# Interface changes in a minibinder against a YdhG-like protein

The target is a YdhG-like domain-containing protein from Bacteroidota.

Target sequence: MTNVDAYITNIEGTQGEIMTVLNDIIMNNDRMESKLRYGIPFYFQKSWVCYLNPLKMGGIELCFLRAIELSNENGLLDFKKRKQVAGITYSSLEDINLTHLIPVIQEALILDESVKYESKRNK

Starting binder sequence: SRRIARHILRVAREKGFSEEEMEELREKLEEMIEKGYSPADFIDLMMEVAGEDFQEALDAEED

All structures and outcomes described here are computational predictions of the binding interface, not measurements.

## Binder helix 3 and the C-terminal segment

Round 1 applies P39L+E48K to helix 3 of the starting binder, and predicted affinity is lower. Leu39 gains packing against target Tyr38 and Ile40, but Lys48 gives up the salt bridge that Glu48 makes with target Lys83. The charge reversal probably outweighs the added hydrophobic contact. The starting binder remains the parent sequence, which is replaced only when a round improves on it.

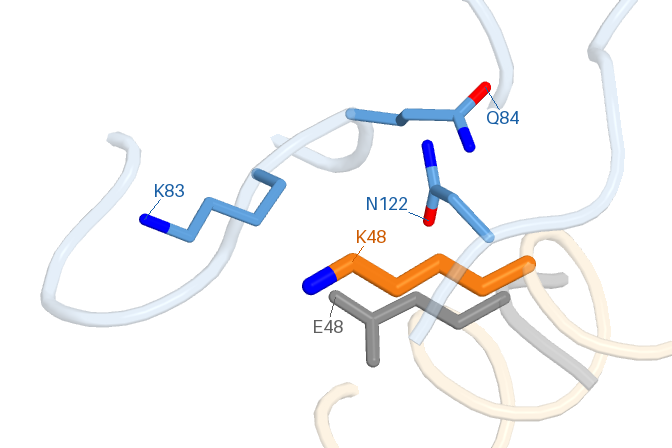
E48K near target Lys83, Gln84 and Asn122, with the old side chain in gray, the new one in orange and target residues in blue. Dashes in these pictures mark polar contacts in a single prediction; some don't hold up in repeat predictions, and the text doesn't count them.

In round 2, M46L+G51W gives a poorer predicted binder. Leu46 in helix 3 rests against target Tyr38, while Trp51 in the following loop lies along target Ser119 to Arg121. Binder Phe17 and Glu21 both lose hold of that arginine, suggesting that the bulky indole displaces existing contacts to make its own.

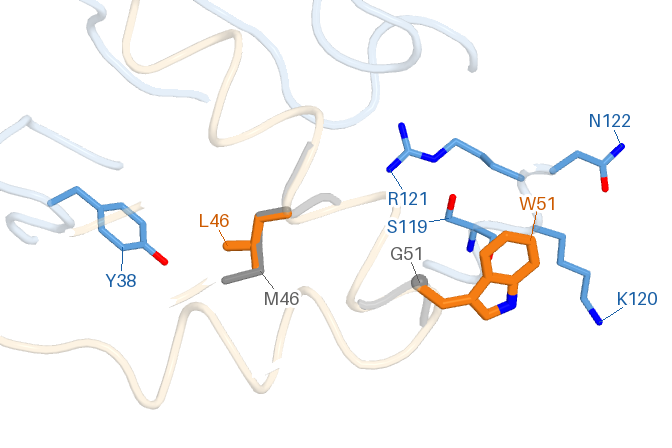
M46L+G51W with target Tyr38 and Ser119 to Asn122.

With Q55V+D63V in round 3, the modelled interaction gets weaker. Val55 in helix 4 stays against target Ser47 and Trp48 but can hydrogen bond only through its backbone. At the binder's tail, Val63 loses the aspartate's salt bridge to target Arg37 and hydrogen bond to target Asn3. Binder Asp59 also loses its bond to target Trp48, so several missing polar contacts may contribute.

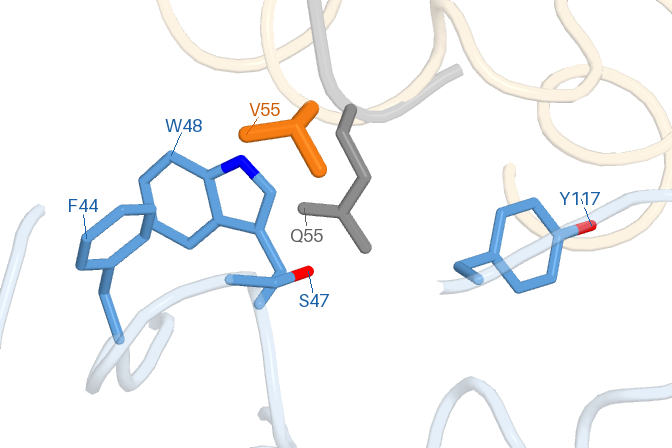
Q55V beside target Phe44, Ser47, Trp48 and Tyr117.

Round 4 introduces A40D+D41S into helix 3, and predicted binding is much weaker. Binder Ala40 sits against target Tyr51, Asn53 and Arg82. Aspartate adds a salt bridge to that arginine but brings negative charge close to target Glu61, a likely source of repulsion. Ser41 also lacks the light contact that Asp41 has with target Arg82.

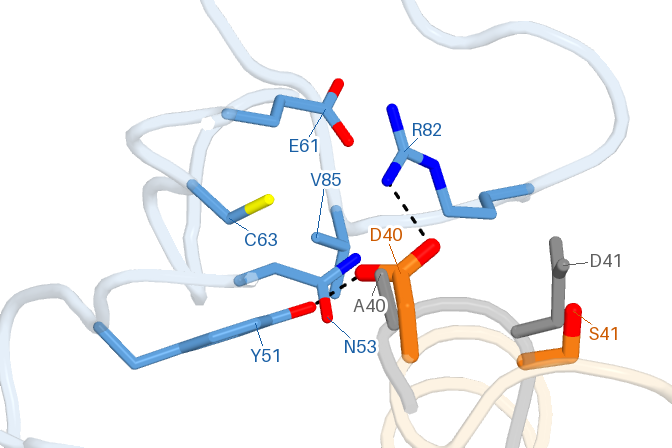
A40D+D41S among target Tyr51, Asn53, Glu61 and Arg82.

A40S+D44W, in round 5, yields a far poorer predicted binder. Asp44 in helix 3 hydrogen bonds to the backbone of target Lys83, Gln84 and Val85, a role well suited to a carboxylate facing a loop's amide groups. Tryptophan forfeits these bonds and leans on target Lys81 and Arg82. Ser40 retains only target Asn53 as a partner, so both changes may be costly.

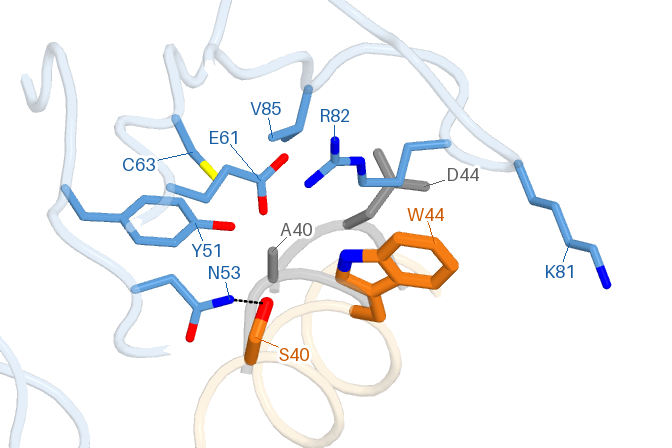
A40S+D44W with target Tyr51, Asn53, Lys81, Arg82 and Val85.

Round 6 tests G51Q+E52L, and predicted affinity is much lower. In the parent sequence, loop residue Glu52 pairs its backbone with that of target Ser119. Leu52 trades this bond for contact with target Tyr117 and Lys120, while Gln51 only grazes the lysine. Binder Phe17 and Glu21 disengage from target Arg121, which suggests that the target's C-terminal stretch sits differently against the altered loop.

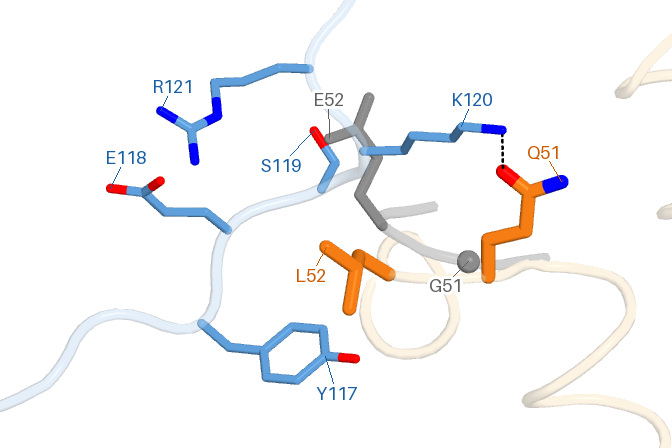
G51Q+E52L alongside target Tyr117 to Arg121.

In round 7, L58N+E61S makes the modelled interaction much weaker. Leu58 in helix 4 nestles among target Arg37, Tyr38, Phe42 and Trp48, and binder Glu61 lies against the first two. Neither replacement keeps a stable contact, and the polar links from binder His7, Asp59 and Asp63 to this patch disappear too. A polar asparagine is probably a poor match for so aromatic a surface.

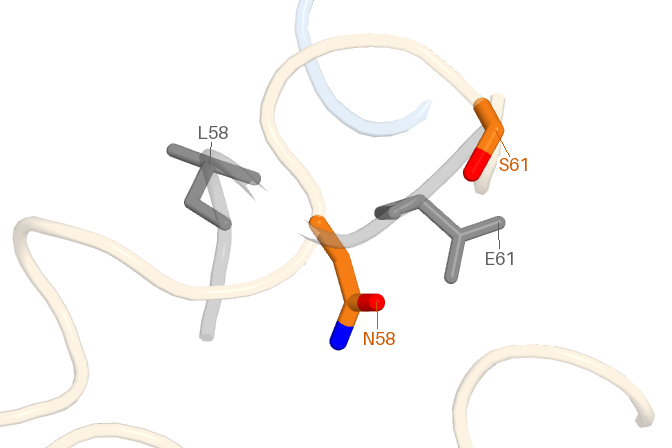
L58N+E61S, with the previous binder superimposed on the new pose.

Round 8 places D44Q+E48P in helix 3, and predicted binding is far weaker. The original acidic residues hold the target loop from Arg82 to Val85, but the variant cannot be positioned reliably, so its contacts are unknown. Loss of both charges and distortion of the helix by proline are plausible causes.

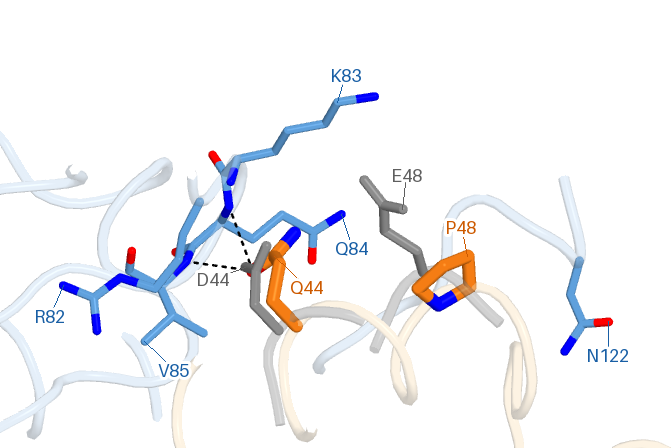
D44Q+E48P near target Arg82 to Val85 and Asn122.

## The target's aromatic residues and flanking loops

For G36D+Q55K in round 9, predicted affinity is lower. Loop residue Asp36 forms a salt bridge with target Lys56, where glycine makes a backbone hydrogen bond. Lys55 extends along target Lys46, Ser47 and Trp48 without the glutamine's bond to the tryptophan backbone. Binder Phe54 and Leu58 also lose some packing, so helix 4 may be less well seated.

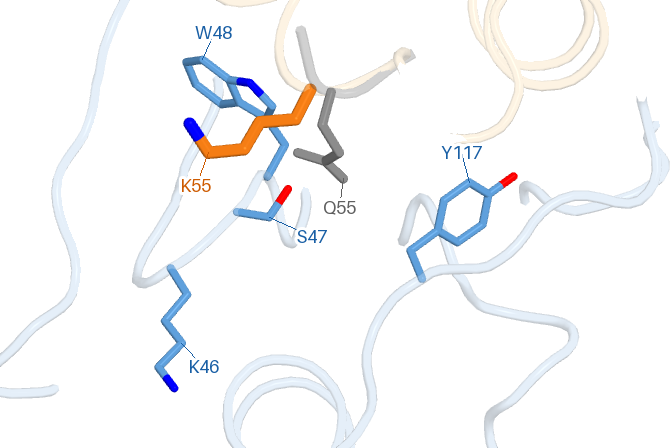
Q55K beside target Lys46, Ser47, Trp48 and Tyr117.

Round 10 combines E48Y+F54L, producing a poorer predicted binder. Tyr48 reaches target Arg121 and the backbone of Asn122 at the expense of the salt bridge to target Lys83. In helix 4, Leu54 touches target Tyr117, whereas phenylalanine touches target Leu65. As in round 1, new contacts do not appear to compensate for removing the acid at binder position 48.

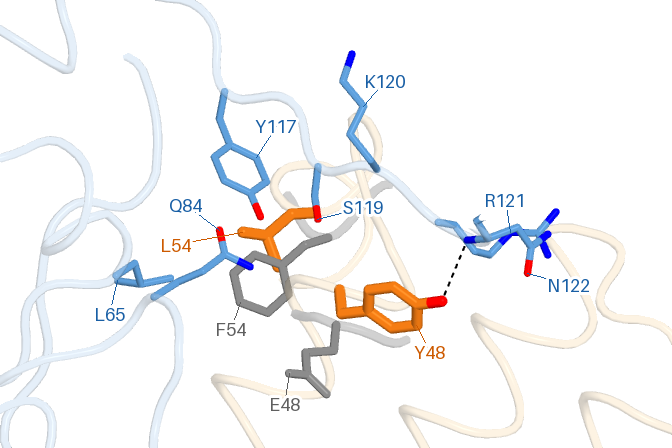
E48Y+F54L with target Leu65, Tyr117, Arg121 and Asn122.

Under I4A+D44G in round 11, the modelled interaction gets weaker. Ala4 in helix 1 still meets target Tyr38, although binder His7 no longer hydrogen bonds to it. Gly44 has no side chain to engage the backbone of target Lys83 to Val85. New hydrogen bonds from binder Glu56 and Glu61 may cushion these losses.

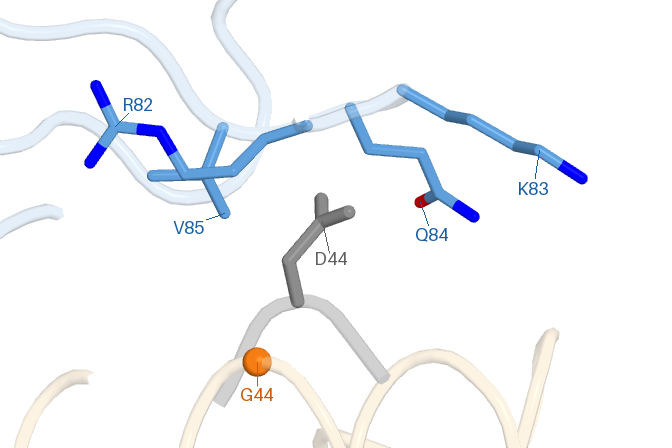
D44G facing target Arg82, Lys83, Gln84 and Val85.

Round 12 brings L58A+D59E to helix 4, and predicted affinity is much lower. Ala58 keeps a backbone bond to target Arg37 and contact with Trp48 but no longer reaches target Tyr38 or Phe42. Glu59 rests on target Trp48 without the aspartate's hydrogen bond to it. Together with round 7, this points to a need for hydrophobic bulk at binder position 58, though neither round isolates it.

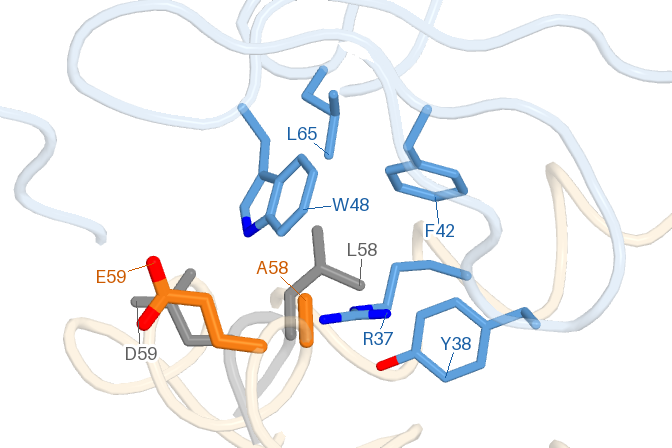
L58A+D59E among target Arg37, Tyr38, Phe42, Trp48 and Leu65.

I4L+K28E, in round 13, leaves predicted binding weaker. Leu4 contacts target Tyr38 as isoleucine does, and position 28 in helix 2 has no persistent partner on the target in either form. The salt bridge between binder Glu21 and target Arg121 is lost, but the contacts do not clearly explain the result.

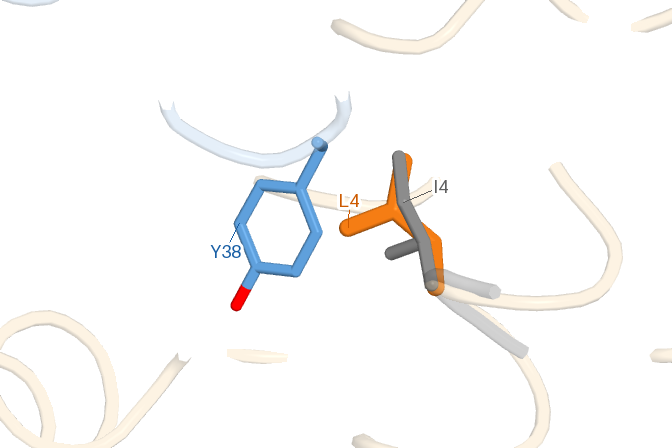
I4L next to target Tyr38.

Round 14 introduces I4M+E52D, and predicted affinity is higher. Met4 maintains the contact with target Tyr38. Asp52 lies against target Glu118 and bonds to the backbone of target Ser119 through its side chain, replacing a bond between backbones. Flexible methionine may fit the aromatic ring better, or the shorter acid may suit the loop; their effects cannot be separated. The gain comes despite binder Glu21 again losing its salt bridge. Both changes enter the parent sequence.

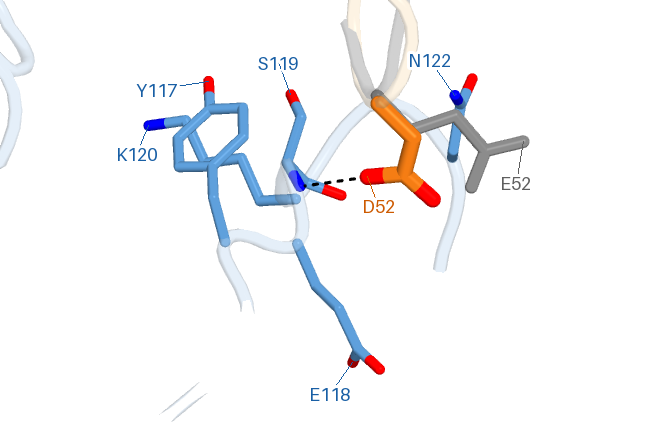
E52D alongside target Tyr117, Glu118, Ser119 and Lys120.

## The start of binder helix 3 and the contacts of helix 4

With S38D+Q55D in round 15, the modelled interaction gets much weaker. In the parent sequence, Ser38, just before helix 3, hydrogen bonds to target Asn53. Aspartate there instead approaches the like charge of target Glu61, echoing round 4 and again suggesting repulsion. The shorter Asp55 also loses the glutamine's contact with target Tyr117 and its bond to the backbone of target Trp48.

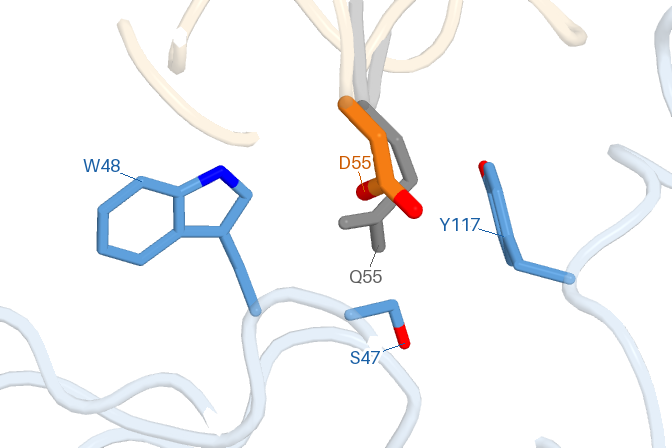
Q55D beside target Ser47, Trp48 and Tyr117.

In round 16, A40P+E61A gives a better predicted binder. Pro40 keeps the alanine's contacts with target Tyr51, Asn53 and Arg82 and adds target Cys63. Proline is generally well tolerated in a helix's first turn, and its uncharged ring probably fills this site more fully. Nearby, binder Ser38 switches its hydrogen bond to target Arg82. Ala61 preserves the contacts with target Arg37 and Tyr38, implying that they do not require glutamate. Both changes are carried forward.

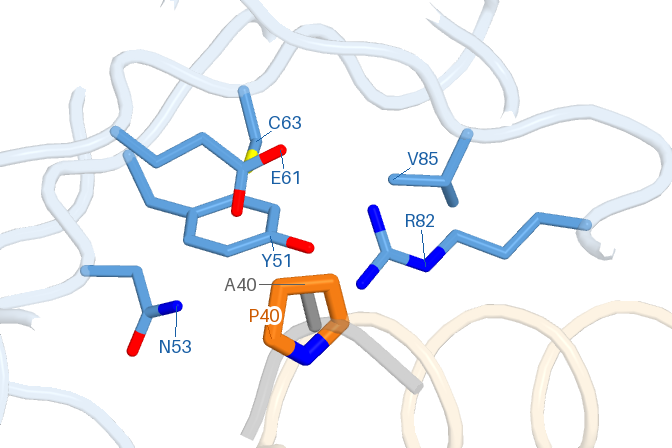
A40P among target Tyr51, Asn53, Cys63 and Arg82.

Round 17 tests Q55T+D63N, and predicted binding is essentially unchanged. Thr55 retains the hydrogen bond that glutamine now makes to target Ser47, while Asn63 replaces a salt bridge to target Arg37 with a hydrogen bond. Contacts elsewhere are both gained and lost. These polar replacements seem to preserve more than the valines of round 3, but neither enters the parent sequence.

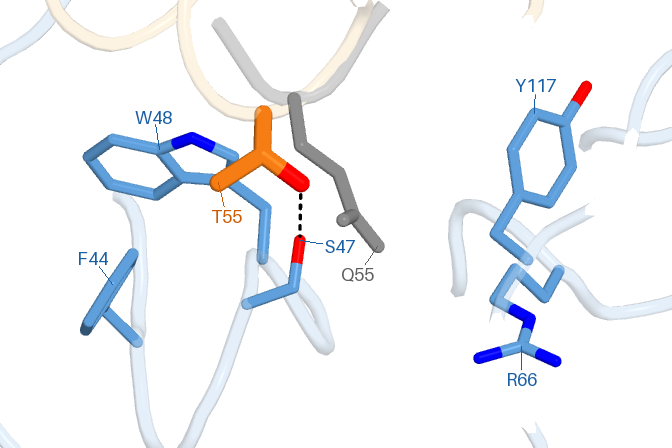
Q55T with target Phe44, Ser47, Trp48, Arg66 and Tyr117.

For R13E+P40A in round 18, predicted affinity is lower. Position 13 in helix 1 makes no lasting target contact before or after. Restoring Ala40 removes packing against target Asn53 and Cys63, and binder Ser38 and Asp41 lose their polar links to target Arg82. This supports a contribution from proline in round 16, although the accompanying charge reversal could also matter.

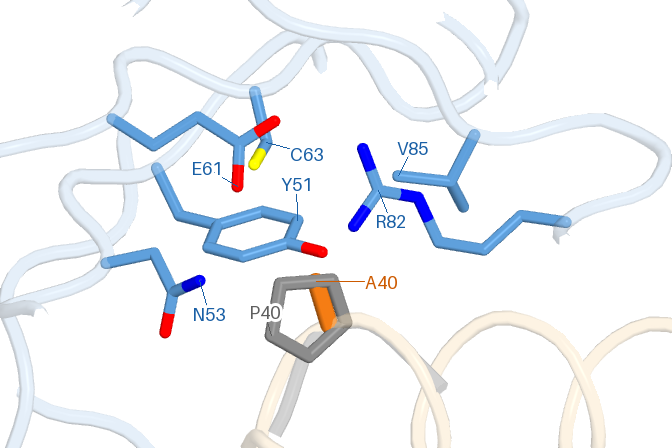
P40A among target Tyr51, Asn53, Cys63 and Arg82.

Round 19 applies S38A+D41E, and predicted binding is much weaker. In the parent sequence, Ser38 hydrogen bonds to target Arg82 and Asp41 forms a salt bridge with it. Alanine lacks the hydroxyl, and the longer glutamate touches the arginine without pairing with its charge. The placement of these polar groups therefore appears to matter, beyond simply retaining an acid.

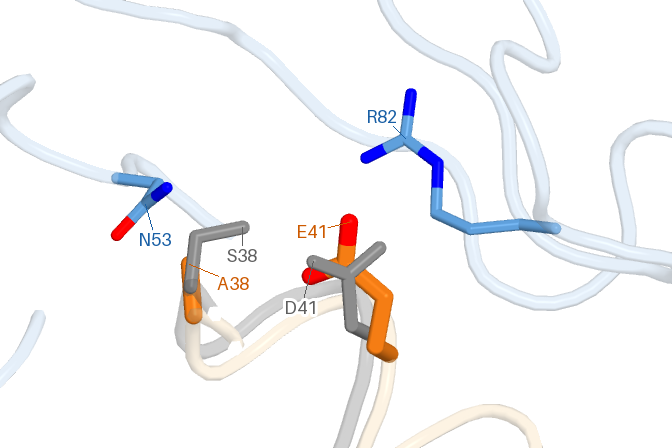
S38A+D41E near target Asn53 and Arg82.

## The interface as a whole

The best design is the parent sequence established in round 16. It carries I4M+A40P+E52D+E61A, and its predicted affinity is much higher than that of the starting binder, with a confidently modelled interface.

Final binder sequence: SRRMARHILRVAREKGFSEEEMEELREKLEEMIEKGYSPPDFIDLMMEVAGDDFQEALDAAED

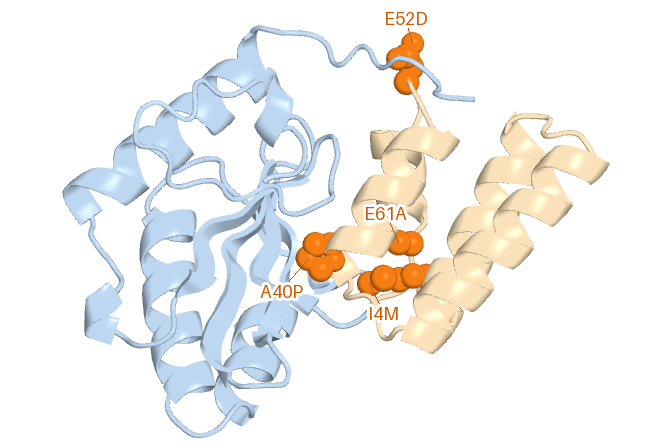
The whole final complex, with the target in pale blue, the binder in pale orange and side chains that differ from the start as orange spheres.

Because every round pairs two changes, preferences at single positions are inferences. In and just before binder helix 3, the predictions favor a compact, nonpolar proline at position 40, flanked by Ser38 and Asp41 to hold target Arg82. They also favor Asp44 for the backbone of target Lys83 to Val85, and Glu48 for the charge of that lysine. Binder Ile43 and Met47 supply hydrophobic packing, but alternatives are untested.

On the target's aromatic patch, the predictions favor a large hydrophobic residue, leucine, at binder position 58, with neutral, polar glutamine or threonine at 55. Alanine suffices at 61, and aspartate or asparagine at 63 can engage target Arg37. Binder Met4, against target Tyr38, and binder Asp52, against target Ser119, are favored as a pair.

The predictions disfavor acids at binder positions 38 and 40 near target Glu61, replacement of binder Asp44 or Glu48, a small or polar residue at 58, a charged one at 55, and added bulk at binder Gly51. Extra packing tends not to strengthen predicted binding when it costs an established hydrogen bond or salt bridge.